# Reading a nanobody interface one replacement at a time

The target is a DUF2795 domain-containing protein from Micrococcales, and the sequence used here may be only one domain of it. The binder is a nanobody, and it covers a patch built mostly from target helices. Small and greasy residues, L16, A17, L20, A69, A73 and V76, form the middle of that patch. Charge surrounds them: E13, E70 and E80 are acidic, while R24, R63 and R77 are basic. A binder therefore has to fill a hydrophobic surface and also match the charges around it.

Target sequence: MSTVHGAGGADPEATLAADLAGLRVALAEHPFPTRQDDLIAACIGRGVPARLCCRLSRLTRTREYASMAEVCADIVRVEEEAHALDG

Starting nanobody: QVQLVESGGGLVQAGGSLRLSCAASERIFSSKVMGWFRQAPGKEREFVAAIIRIGGVTDYADSVKGRFTISRDNNKNTISLQMNSLKPEDTAVYYCAASNNLSDIRRGENYAHWGQGTQVTVSS

Folding the sequences together gives this model.
């Protein structure tokens, strides 16, 4: 799980936090409520790194998000589930 | 035994400021999200603000955006709510809450731990 994903000293939490900061900047003027497809389209239109778009691509397609914080919370949830920590 | 304790409430004139604090046990402070909710007499409890542990990402109800600031102090195991430009409609009991459920951080039903509340009264 999880800890073996690190490549040579990268802190997964620090990387996730940096990616969230990048998304917040890229989507600072994005209108809410929104859905995954609109978020991805906005990021592609702004030319953000593919890694950030990948974070969004793992979200639920049908969920409506009321704020950027809800988007970020869901990204964290998905990433923590990928690291196999229940609870 | 109480694991979340709010403080800093009181009476303030409209336009004034207050800072609320919420002290948490180490176990509860490690929660994935912590937040503030409020309940005025005769009304349902409503979301005010939340902060996600990873990244420190904050969320605010529209009614408080630009006036309230949530923050987190990892050294003191506290979150705070700085409330500026207070209005009479901000009068309520303010509750600190914590959860490991990130599915909907604005829903009070998703929060597992709650403080006892602190009264904020804003006079006109």
């Amino acid at each position: 799980m999880s800890t073996v994903h690190g490549a040579g000293g990268a802190d997964p939490e620090a990387t996730l936090a940096a990616d969230l900061a990048g998304l917040r900047v890229a989507l600072a003027e994005h209108p809410f409520p929104t859905r995954q497809d609109d978020l991805i389209a906005a990021c592609i239109g702004r030319g953000v790194p593919a890694r950030l778009c990948c974070r969004l691509s793992r979200l639920t397609r049908t969920r409506e998000y009321a704020s950027m914080a809800e988007v970020c919370a869901d990204i964290v949830r998905v990433e923590e589930e990928a690291h196999a920590l229940d609870g | 035994q109480v694991q979340l304790v709010e403080s800093g409430g009181g009476l303030v004139q409209a336009g004034g400021s207050l800072r609320l604090s919420c002290a948490a046990s180490e176990r509860i402070f490690s929660s994935k999200v912590m937040g503030w909710f409020r309940q005025a007499p005769g009304k349902e409890r409503e979301f005010v603000a939340a902060i996600i542990r990873i990244g420190g990402v904050t969320d605010y109800a529209d009614s408080v955006k630009g006036r309230f600031t949530i923050s987190r102090d990892n050294n003191k195991n506290t979150i705070s709510l700085q409330m500026n430009s207070l209005k009479p409609e901000d009068t309520a009991v303010y509750y600190c809450a914590a959860s490991n459920n990130l599915s909907d951080i604005r829903r009070g039903e998703n929060y597992a731990h709650w403080g006892q509340g602190t009264q904020v009264t804003v006079s006109s």

Numbering simply runs along each chain, so it won't match standard antibody schemes. In the starting design, the binder's first loop (CDR1) places K32 in a salt bridge with target E80. The second loop (CDR2) brings I52, R53, I54, V57 and D59, and the third (CDR3) brings L102 through R106.

Nothing here was measured in a lab: the structures are predicted, and every effect is judged from a structure prediction model's own interface score. Each candidate is compared with the best design so far, which at first is the starting nanobody.

## T58S and R106L

Two replacements arrive together. T58, in CDR2, only grazes target A69. R106, in CDR3, forms a salt bridge with target E70. How would you characterise their combined effect on binding to the target?

Binding is predicted to suffer, so the starting design stays in place. S58 still grazes A69, but L106 has only slight contact with E70. Leucine has no charge to offer a glutamate, which may account for the loss, though the pair was not separated.

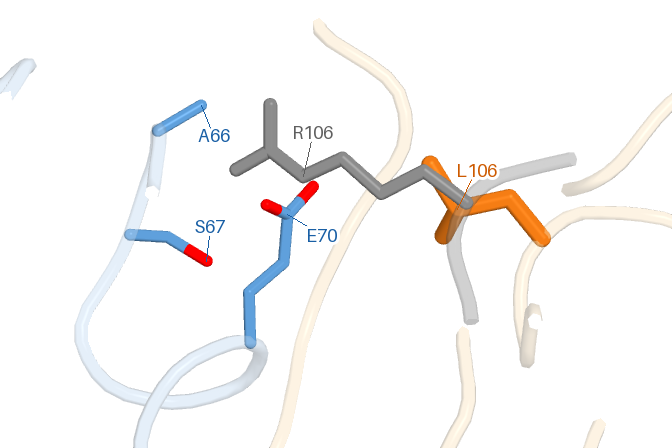
R106L in close-up, with the old side chain gray, the new one orange and target residues A66, S67 and E70 blue. Dashes in these pictures mark polar contacts in a single prediction; the text counts only contacts that most of the models share.

## D59Y and R106I

D59, in CDR2, hydrogen-bonds to target S67 and rests on A69, although its negative charge also sits near that of E70. R106 again starts in its salt bridge with E70. With tyrosine at 59 and isoleucine at 106, is predicted binding higher or lower?

Lower, and by a large margin; neither replacement is kept. The model no longer settles on a reliable placement for the binder, so there are no new contacts to read. Both polar links, to S67 and E70, were put at risk at once, and that may be the problem. The result can't say which mattered more.

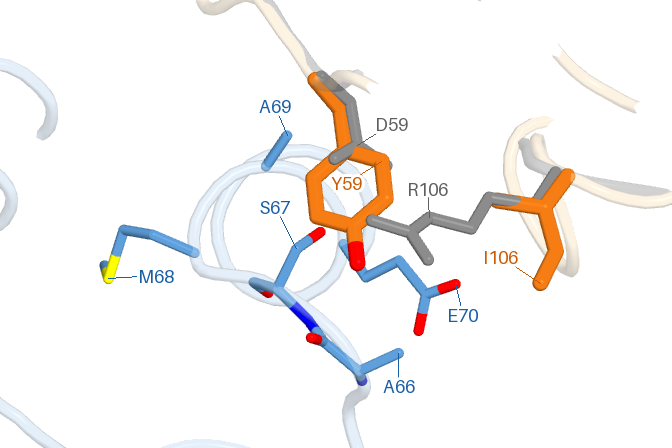
D59Y and R106I laid onto the earlier design's pose, near target residues A66, S67, M68, A69 and E70.

## T58Y

Here T58, with its light touch on target A69, becomes a much larger tyrosine. Is binding impaired?

Yes, the model expects it to be impaired, and T58 stays. Y58 makes no more of A69 than threonine did, so the added ring earns no visible contact. Beyond that, the contacts don't explain the drop.

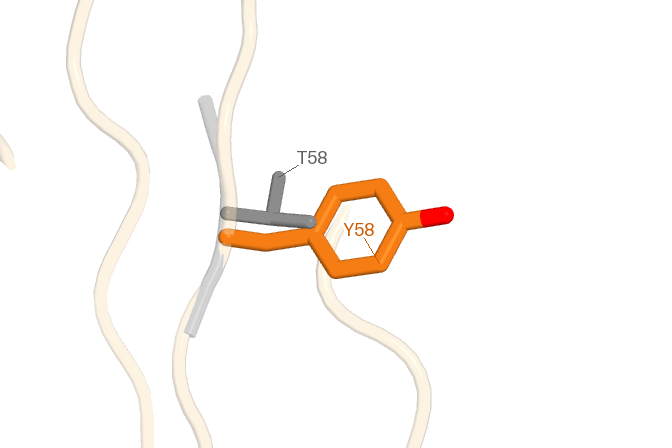
T58Y in close-up, with no target residue near enough to be drawn.

## G55Y

G55 sits in CDR2 beside I54 and has only marginal contact with target A17 and R24. Tyrosine would give this spot a large aromatic side chain. I hope you don't mind my asking, but does that reduce how well the binder holds onto the target?

Yes, the predicted hold is reduced, and the glycine is retained. Y55 does reach the greasy patch, lying against L16, A17, L20 and V76. But I54 gives up L16 and V76, and R53 loses its salt bridge with E13. The likely reading is that the bulky ring claims space its neighbors were already using well.

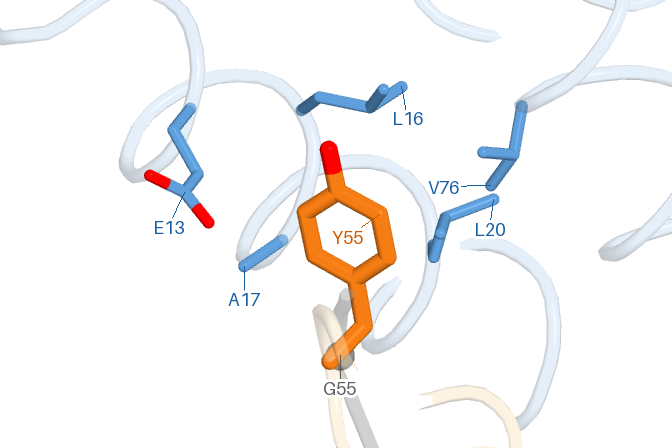
G55Y in close-up, with target residues E13, L16, A17, L20 and V76.

## G56D

G56 is also in CDR2, but it has no lasting contact with the target. Would you classify the aspartate variant as affinity-enhancing, affinity-reducing or neutral?

Affinity-enhancing, according to the prediction. G56D is carried forward, and the best design so far now includes it. D56 has no steady contact with the target either, so the interface gives no reason for the gain.

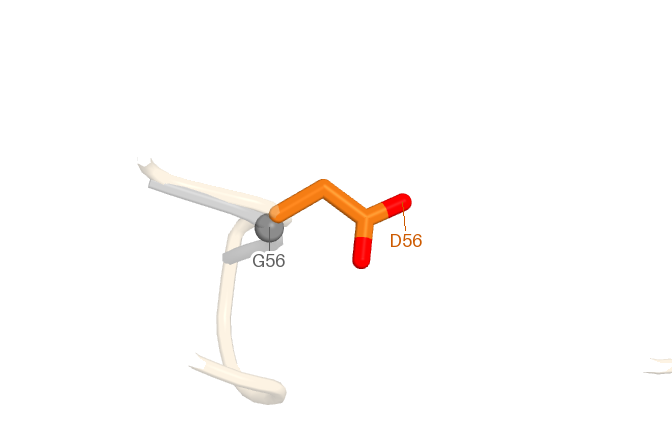
G56D in close-up, with no target residue near enough to be drawn.

## V33D

V33, in CDR1, makes no steady contact with the target. Its neighbor K32 holds E80. Rate an aspartate at 33: does it help, hurt or do neither?

Neutral: predicted binding is about the same, and V33 remains. D33 brushes target A73, while the surroundings rearrange. K32 lets go of E80 and R53 forms a salt bridge with it instead. S103 gains a hydrogen bond to R63 and a contact with A73, and D59 no longer sits close to E70. One basic residue replacing another at E80 may be part of why the balance holds.

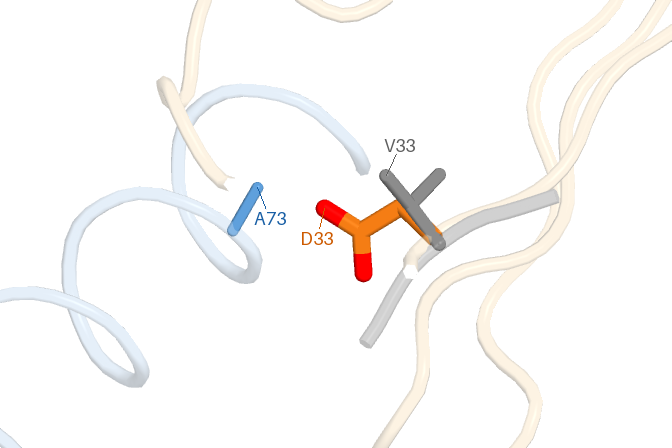
V33D in close-up, with target residue A73.

## S30R and D104F

S30, in CDR1, has no steady contact with the target. D104, in CDR3, places a negative charge near that of target E70. Arginine replaces the first and phenylalanine the second. How would you characterise the effect on binding?

Binding is predicted to improve. Both replacements are carried forward, joining G56D in the best design so far. R30 still touches nothing steadily, while F104 now lies against target R63. The backbone hydrogen bond from S103 to R63 is lost along the way. Removing a like charge near E70 and adding an aromatic surface beside R63 plausibly helps, but the gain belongs to the pair.

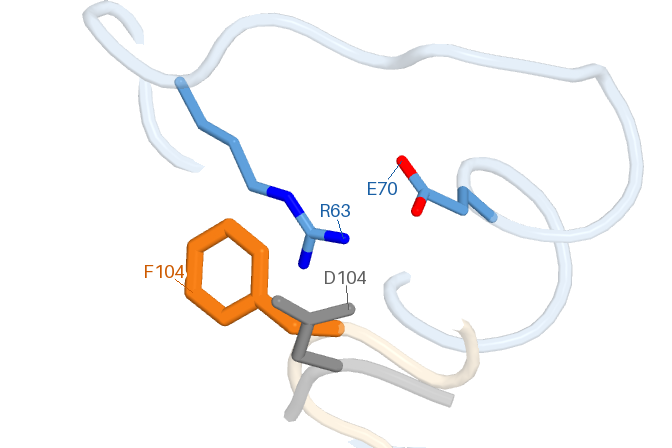
D104F in close-up, with target residues R63 and E70.

## R53E and R106E

Now two arginines become glutamates. R53, in CDR2, forms a salt bridge with target E13. R106 now rests against A66 and E70. Is predicted binding higher or lower after this double charge reversal?

Lower, by a wide margin, so both arginines stay. E53 has no steady target contact. E106 finds a hydrogen bond to S67 and a backbone hydrogen bond to E70, yet its negative charge sits close to E70's. F104 and I105 also gain backbone hydrogen bonds to E70, while D59 loses its bond to S67. Putting acids where the target is already acidic is the likely fault, though the two positions can't be told apart.

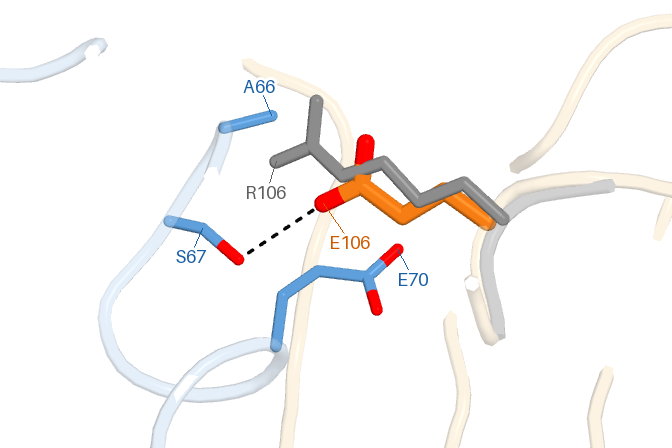
R106E in close-up, with target residues A66, S67 and E70.

## S103W

S103, in CDR3, has slight contact with target R63 and R77. Tryptophan is the largest side chain available. Is binding impaired by it?

Yes, impaired, in the model's estimate, and the serine stays. W103 does settle against R77, so it gains a contact and still ranks lower. The contacts alone don't show why.

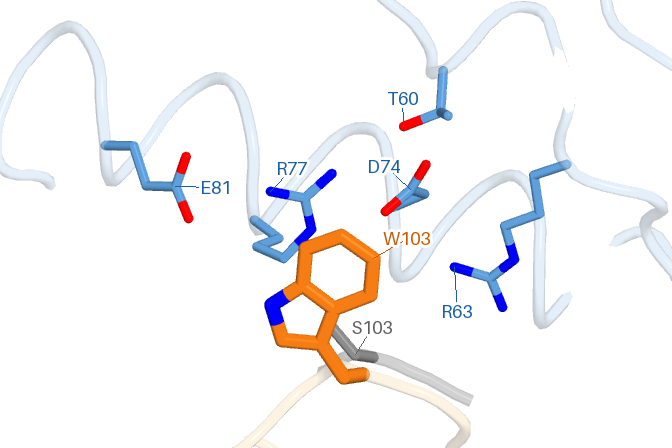
S103W in close-up, with target residues T60, R63, D74, R77 and E81.

## I54E and I105L

I54 lies in the heart of the interface, against target E13, L16, A17 and V76. I105, in CDR3, covers A69 and A73. Glutamate replaces the first and leucine the second. I hope you don't mind my asking, but do they reduce how well the binder holds onto the target?

Yes, the predicted hold is greatly reduced, and both isoleucines remain. The model can't place this candidate with confidence, so its contacts can't be compared. A charged side chain suits a greasy patch poorly, and E13 is acidic too, which makes I54E a reasonable suspect. I105L was not tested separately.

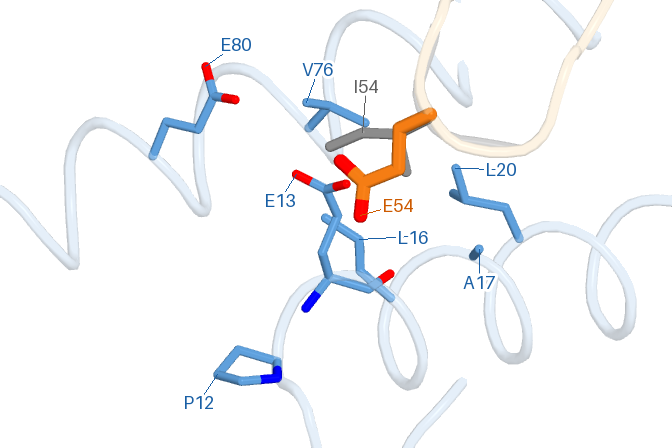
I54E laid onto the earlier design's pose, near target residues P12, E13, L16, A17, L20, V76 and E80.

## L102Y

L102, in CDR3, rests on target A73, V76 and R77. Tyrosine is larger and brings a hydroxyl group. Is this variant affinity-enhancing, affinity-reducing or neutral?

Affinity-reducing, and strongly so by prediction; the leucine stays. That may surprise, since Y102 keeps all three contacts and adds E80, including a hydrogen bond. However, K32 loses its packing against E80, and I105 comes away from A73. The larger ring may be disturbing its neighbors.

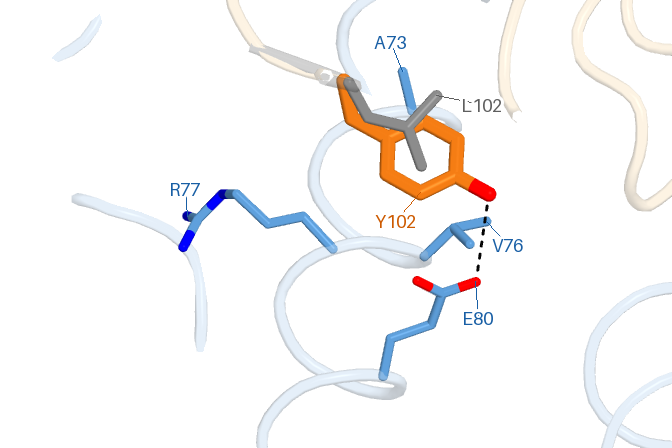
L102Y in close-up, with target residues A73, V76, R77 and E80.

## L102W and F104E

L102 starts from the same three contacts, and F104 from its place against target R63. Tryptophan goes in at 102 and glutamate at 104. Rate the pair: helps, hurts or neutral?

Hurts, with a large predicted loss, and neither is adopted. W102 keeps A73, V76 and R77 and adds a hydrogen bond to E80, while I52 gains contact with A69. Against that, E104 hardly meets R63, K32 loses its packing on E80, and I105 again leaves A73. Crowding at 102 could contribute, but the pair leaves the blame shared.

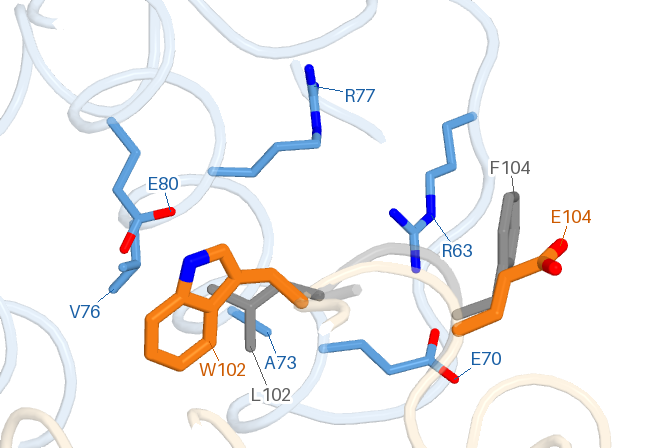
L102W and F104E in close-up, with target residues R63, E70, A73, V76, R77 and E80.

## L102F

Phenylalanine offers the ring without tyrosine's hydroxyl, in place of an L102 that touches target A73, V76 and R77. How would you characterise its effect on binding?

Binding is predicted to suffer badly, and L102 stays. F102 reproduces all three contacts, and the one listed loss is I105's contact with A73. That same loss accompanies every aromatic residue tried here, so the ring's size probably disturbs the fit around I105.

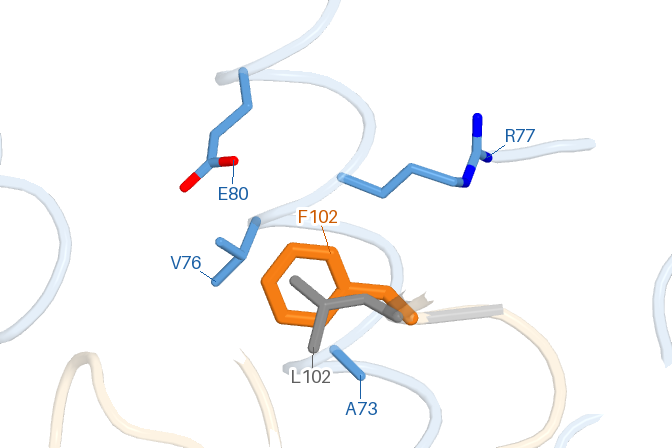
L102F in close-up, with target residues A73, V76, R77 and E80.

## D56G and F104H

This candidate returns position 56 to glycine, where D56 has no steady target contact. It also turns F104, which lies against R63, into histidine. Is predicted binding higher or lower?

Neither; it is essentially the same, and the best design so far is unchanged. G56 touches nothing steadily, and H104 keeps the contact with R63. Histidine is also aromatic, which may be why it can stand in for phenylalanine. A small effect at one position could still be hiding one at the other.

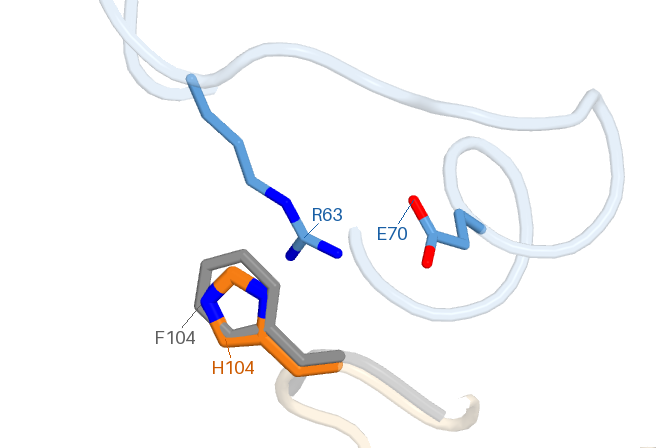
F104H in close-up, with target residues R63 and E70.

## V57I and F104N

V57, in CDR2, covers target R24, A69 and C72. Isoleucine makes it slightly larger, while asparagine replaces the F104 that sits on R63. Is binding impaired?

Yes, the model predicts impairment, and both original residues stay. I57 keeps its contacts and adds L20, but N104 only skims R63 and E70. Losing the aromatic surface at 104 is the likelier cause, though V57I was never tried alone.

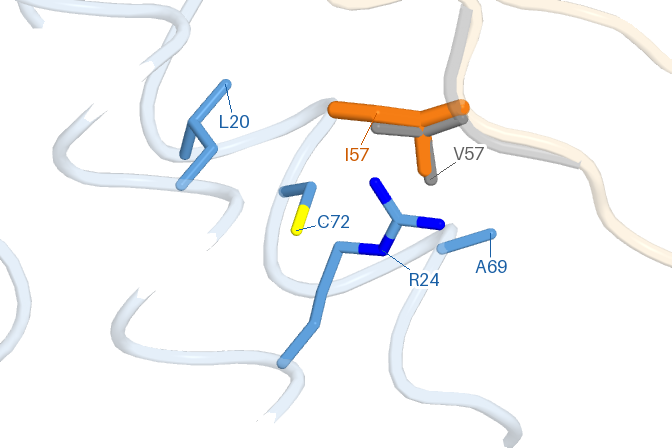
V57I in close-up, with target residues L20, R24, A69 and C72.

## I54V and R106I

I54 touches target E13, L16, A17 and V76; R106 rests on A66 and E70. Valine trims the first, and isoleucine removes the charge from the second. I hope you don't mind my asking, but does this reduce how well the binder holds onto the target?

Yes, the hold is expected to weaken, and neither replacement is kept. V54 preserves every contact of I54, whereas I106 has only a faint one with E70. The missing positive charge near E70 may therefore matter more, but the smaller side chain at 54 isn't cleared.

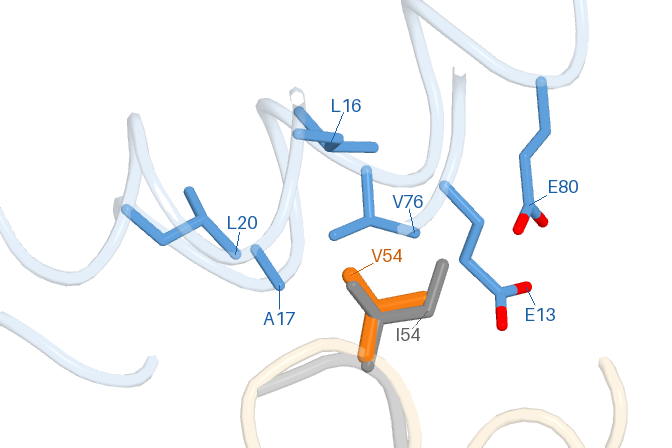
I54V in close-up, with target residues E13, L16, A17, L20, V76 and E80.

## I54T and V57L

Both replacements fall in CDR2. I54 again starts on target E13, L16, A17 and V76, and V57 on R24, A69 and C72. Would you classify threonine at 54 with leucine at 57 as affinity-enhancing, affinity-reducing or neutral?

Affinity-reducing, with a large predicted drop; both are set aside. T54 keeps only V76, L57 loses A69, and R53 drops its salt bridge with E13. Threonine is smaller and more polar than isoleucine, so it probably fills the greasy patch less well. L57 may share the blame.

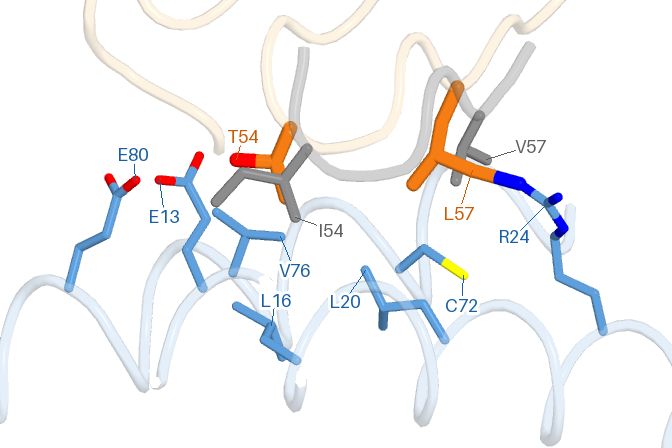
I54T and V57L in close-up, with target residues E13, L16, L20, R24, C72, V76 and E80.

## D59I

D59 hydrogen-bonds to target S67 and rests on A69. Isoleucine could cover A69 but has no polar group in its side chain. Rate it: helps, hurts or neutral?

Hurts, and the predicted damage is large, so D59 stays. The model finds no dependable placement for this candidate. Since this is the only replacement, the loss belongs to position 59, and the missing hydrogen bond to S67 is a plausible reason.

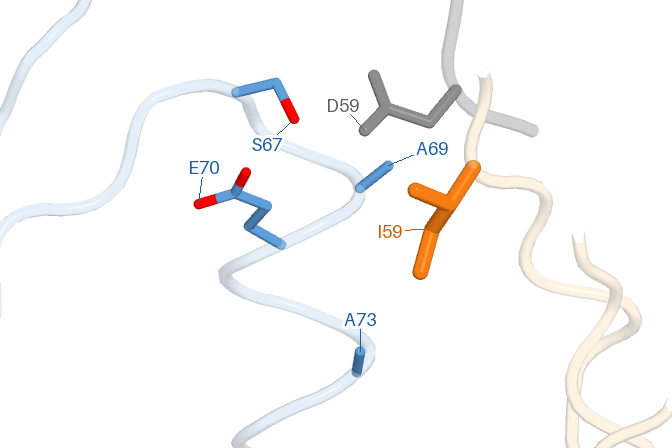
D59I in close-up, with target residues S67, A69, E70 and A73.

## The design that stands

The overall best is the starting nanobody with S30R, G56D and D104F. It is predicted to be far better than the start, with moderate confidence in its interface.

Final sequence: QVQLVESGGGLVQAGGSLRLSCAASERIFRSKVMGWFRQAPGKEREFVAAIIRIGDVTDYADSVKGRFTISRDNNKNTISLQMNSLKPEDTAVYYCAASNNLSFIRRGENYAHWGQGTQVTVSS

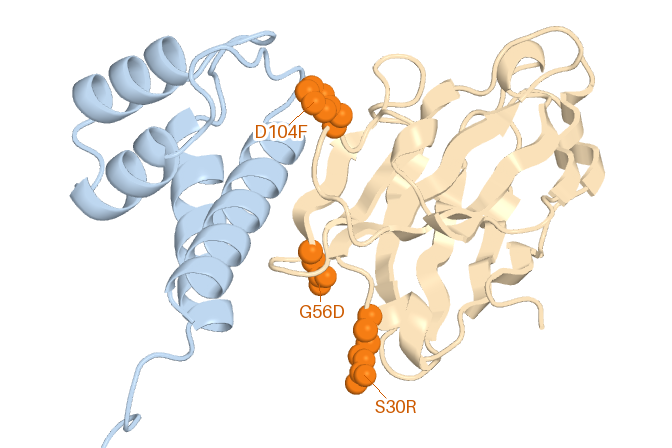
The whole final complex, with the target pale blue, the binder pale orange and the side chains that differ from the start shown as orange spheres.

## What this target wants from a binder

The predictions favor a compact greasy core. Leucine at 102 has the clearest support: tyrosine and phenylalanine each fail badly alone, and tryptophan fails alongside F104E. Keeping a residue's own contacts is not enough if a neighbor such as I105 is displaced. At 54, isoleucine fits the patch around L16, A17 and V76. Glutamate, threonine and valine all rank lower there, though always with a second replacement. Valine at 57 is a sensible default, but its alternatives were never isolated.

Around that core, the predictions favor matched charge and polarity. Arginine at 106 suits the neighborhood of target E70: leucine, isoleucine and glutamate all appear only in weaker candidates, each with a partner. Arginine at 53 pairs with E13, and K32 pairs with E80. Aspartate at 59 looks important for its link to S67, since isoleucine there is severely damaging by itself.

Position 104 seems to want an aromatic side chain against target R63. Phenylalanine arrives in an improved pair and histidine in a neutral one, while glutamate and asparagine lose most of that contact in weaker pairs.

What to avoid is extra bulk at 55, 58 and 103, where large aromatics lower the prediction even when they gain contacts. Acidic side chains facing E13 or E70 also look risky. Finally, G56D improves the prediction without touching the target, a reminder that contacts don't account for everything, and that only an experiment can show whether this design binds.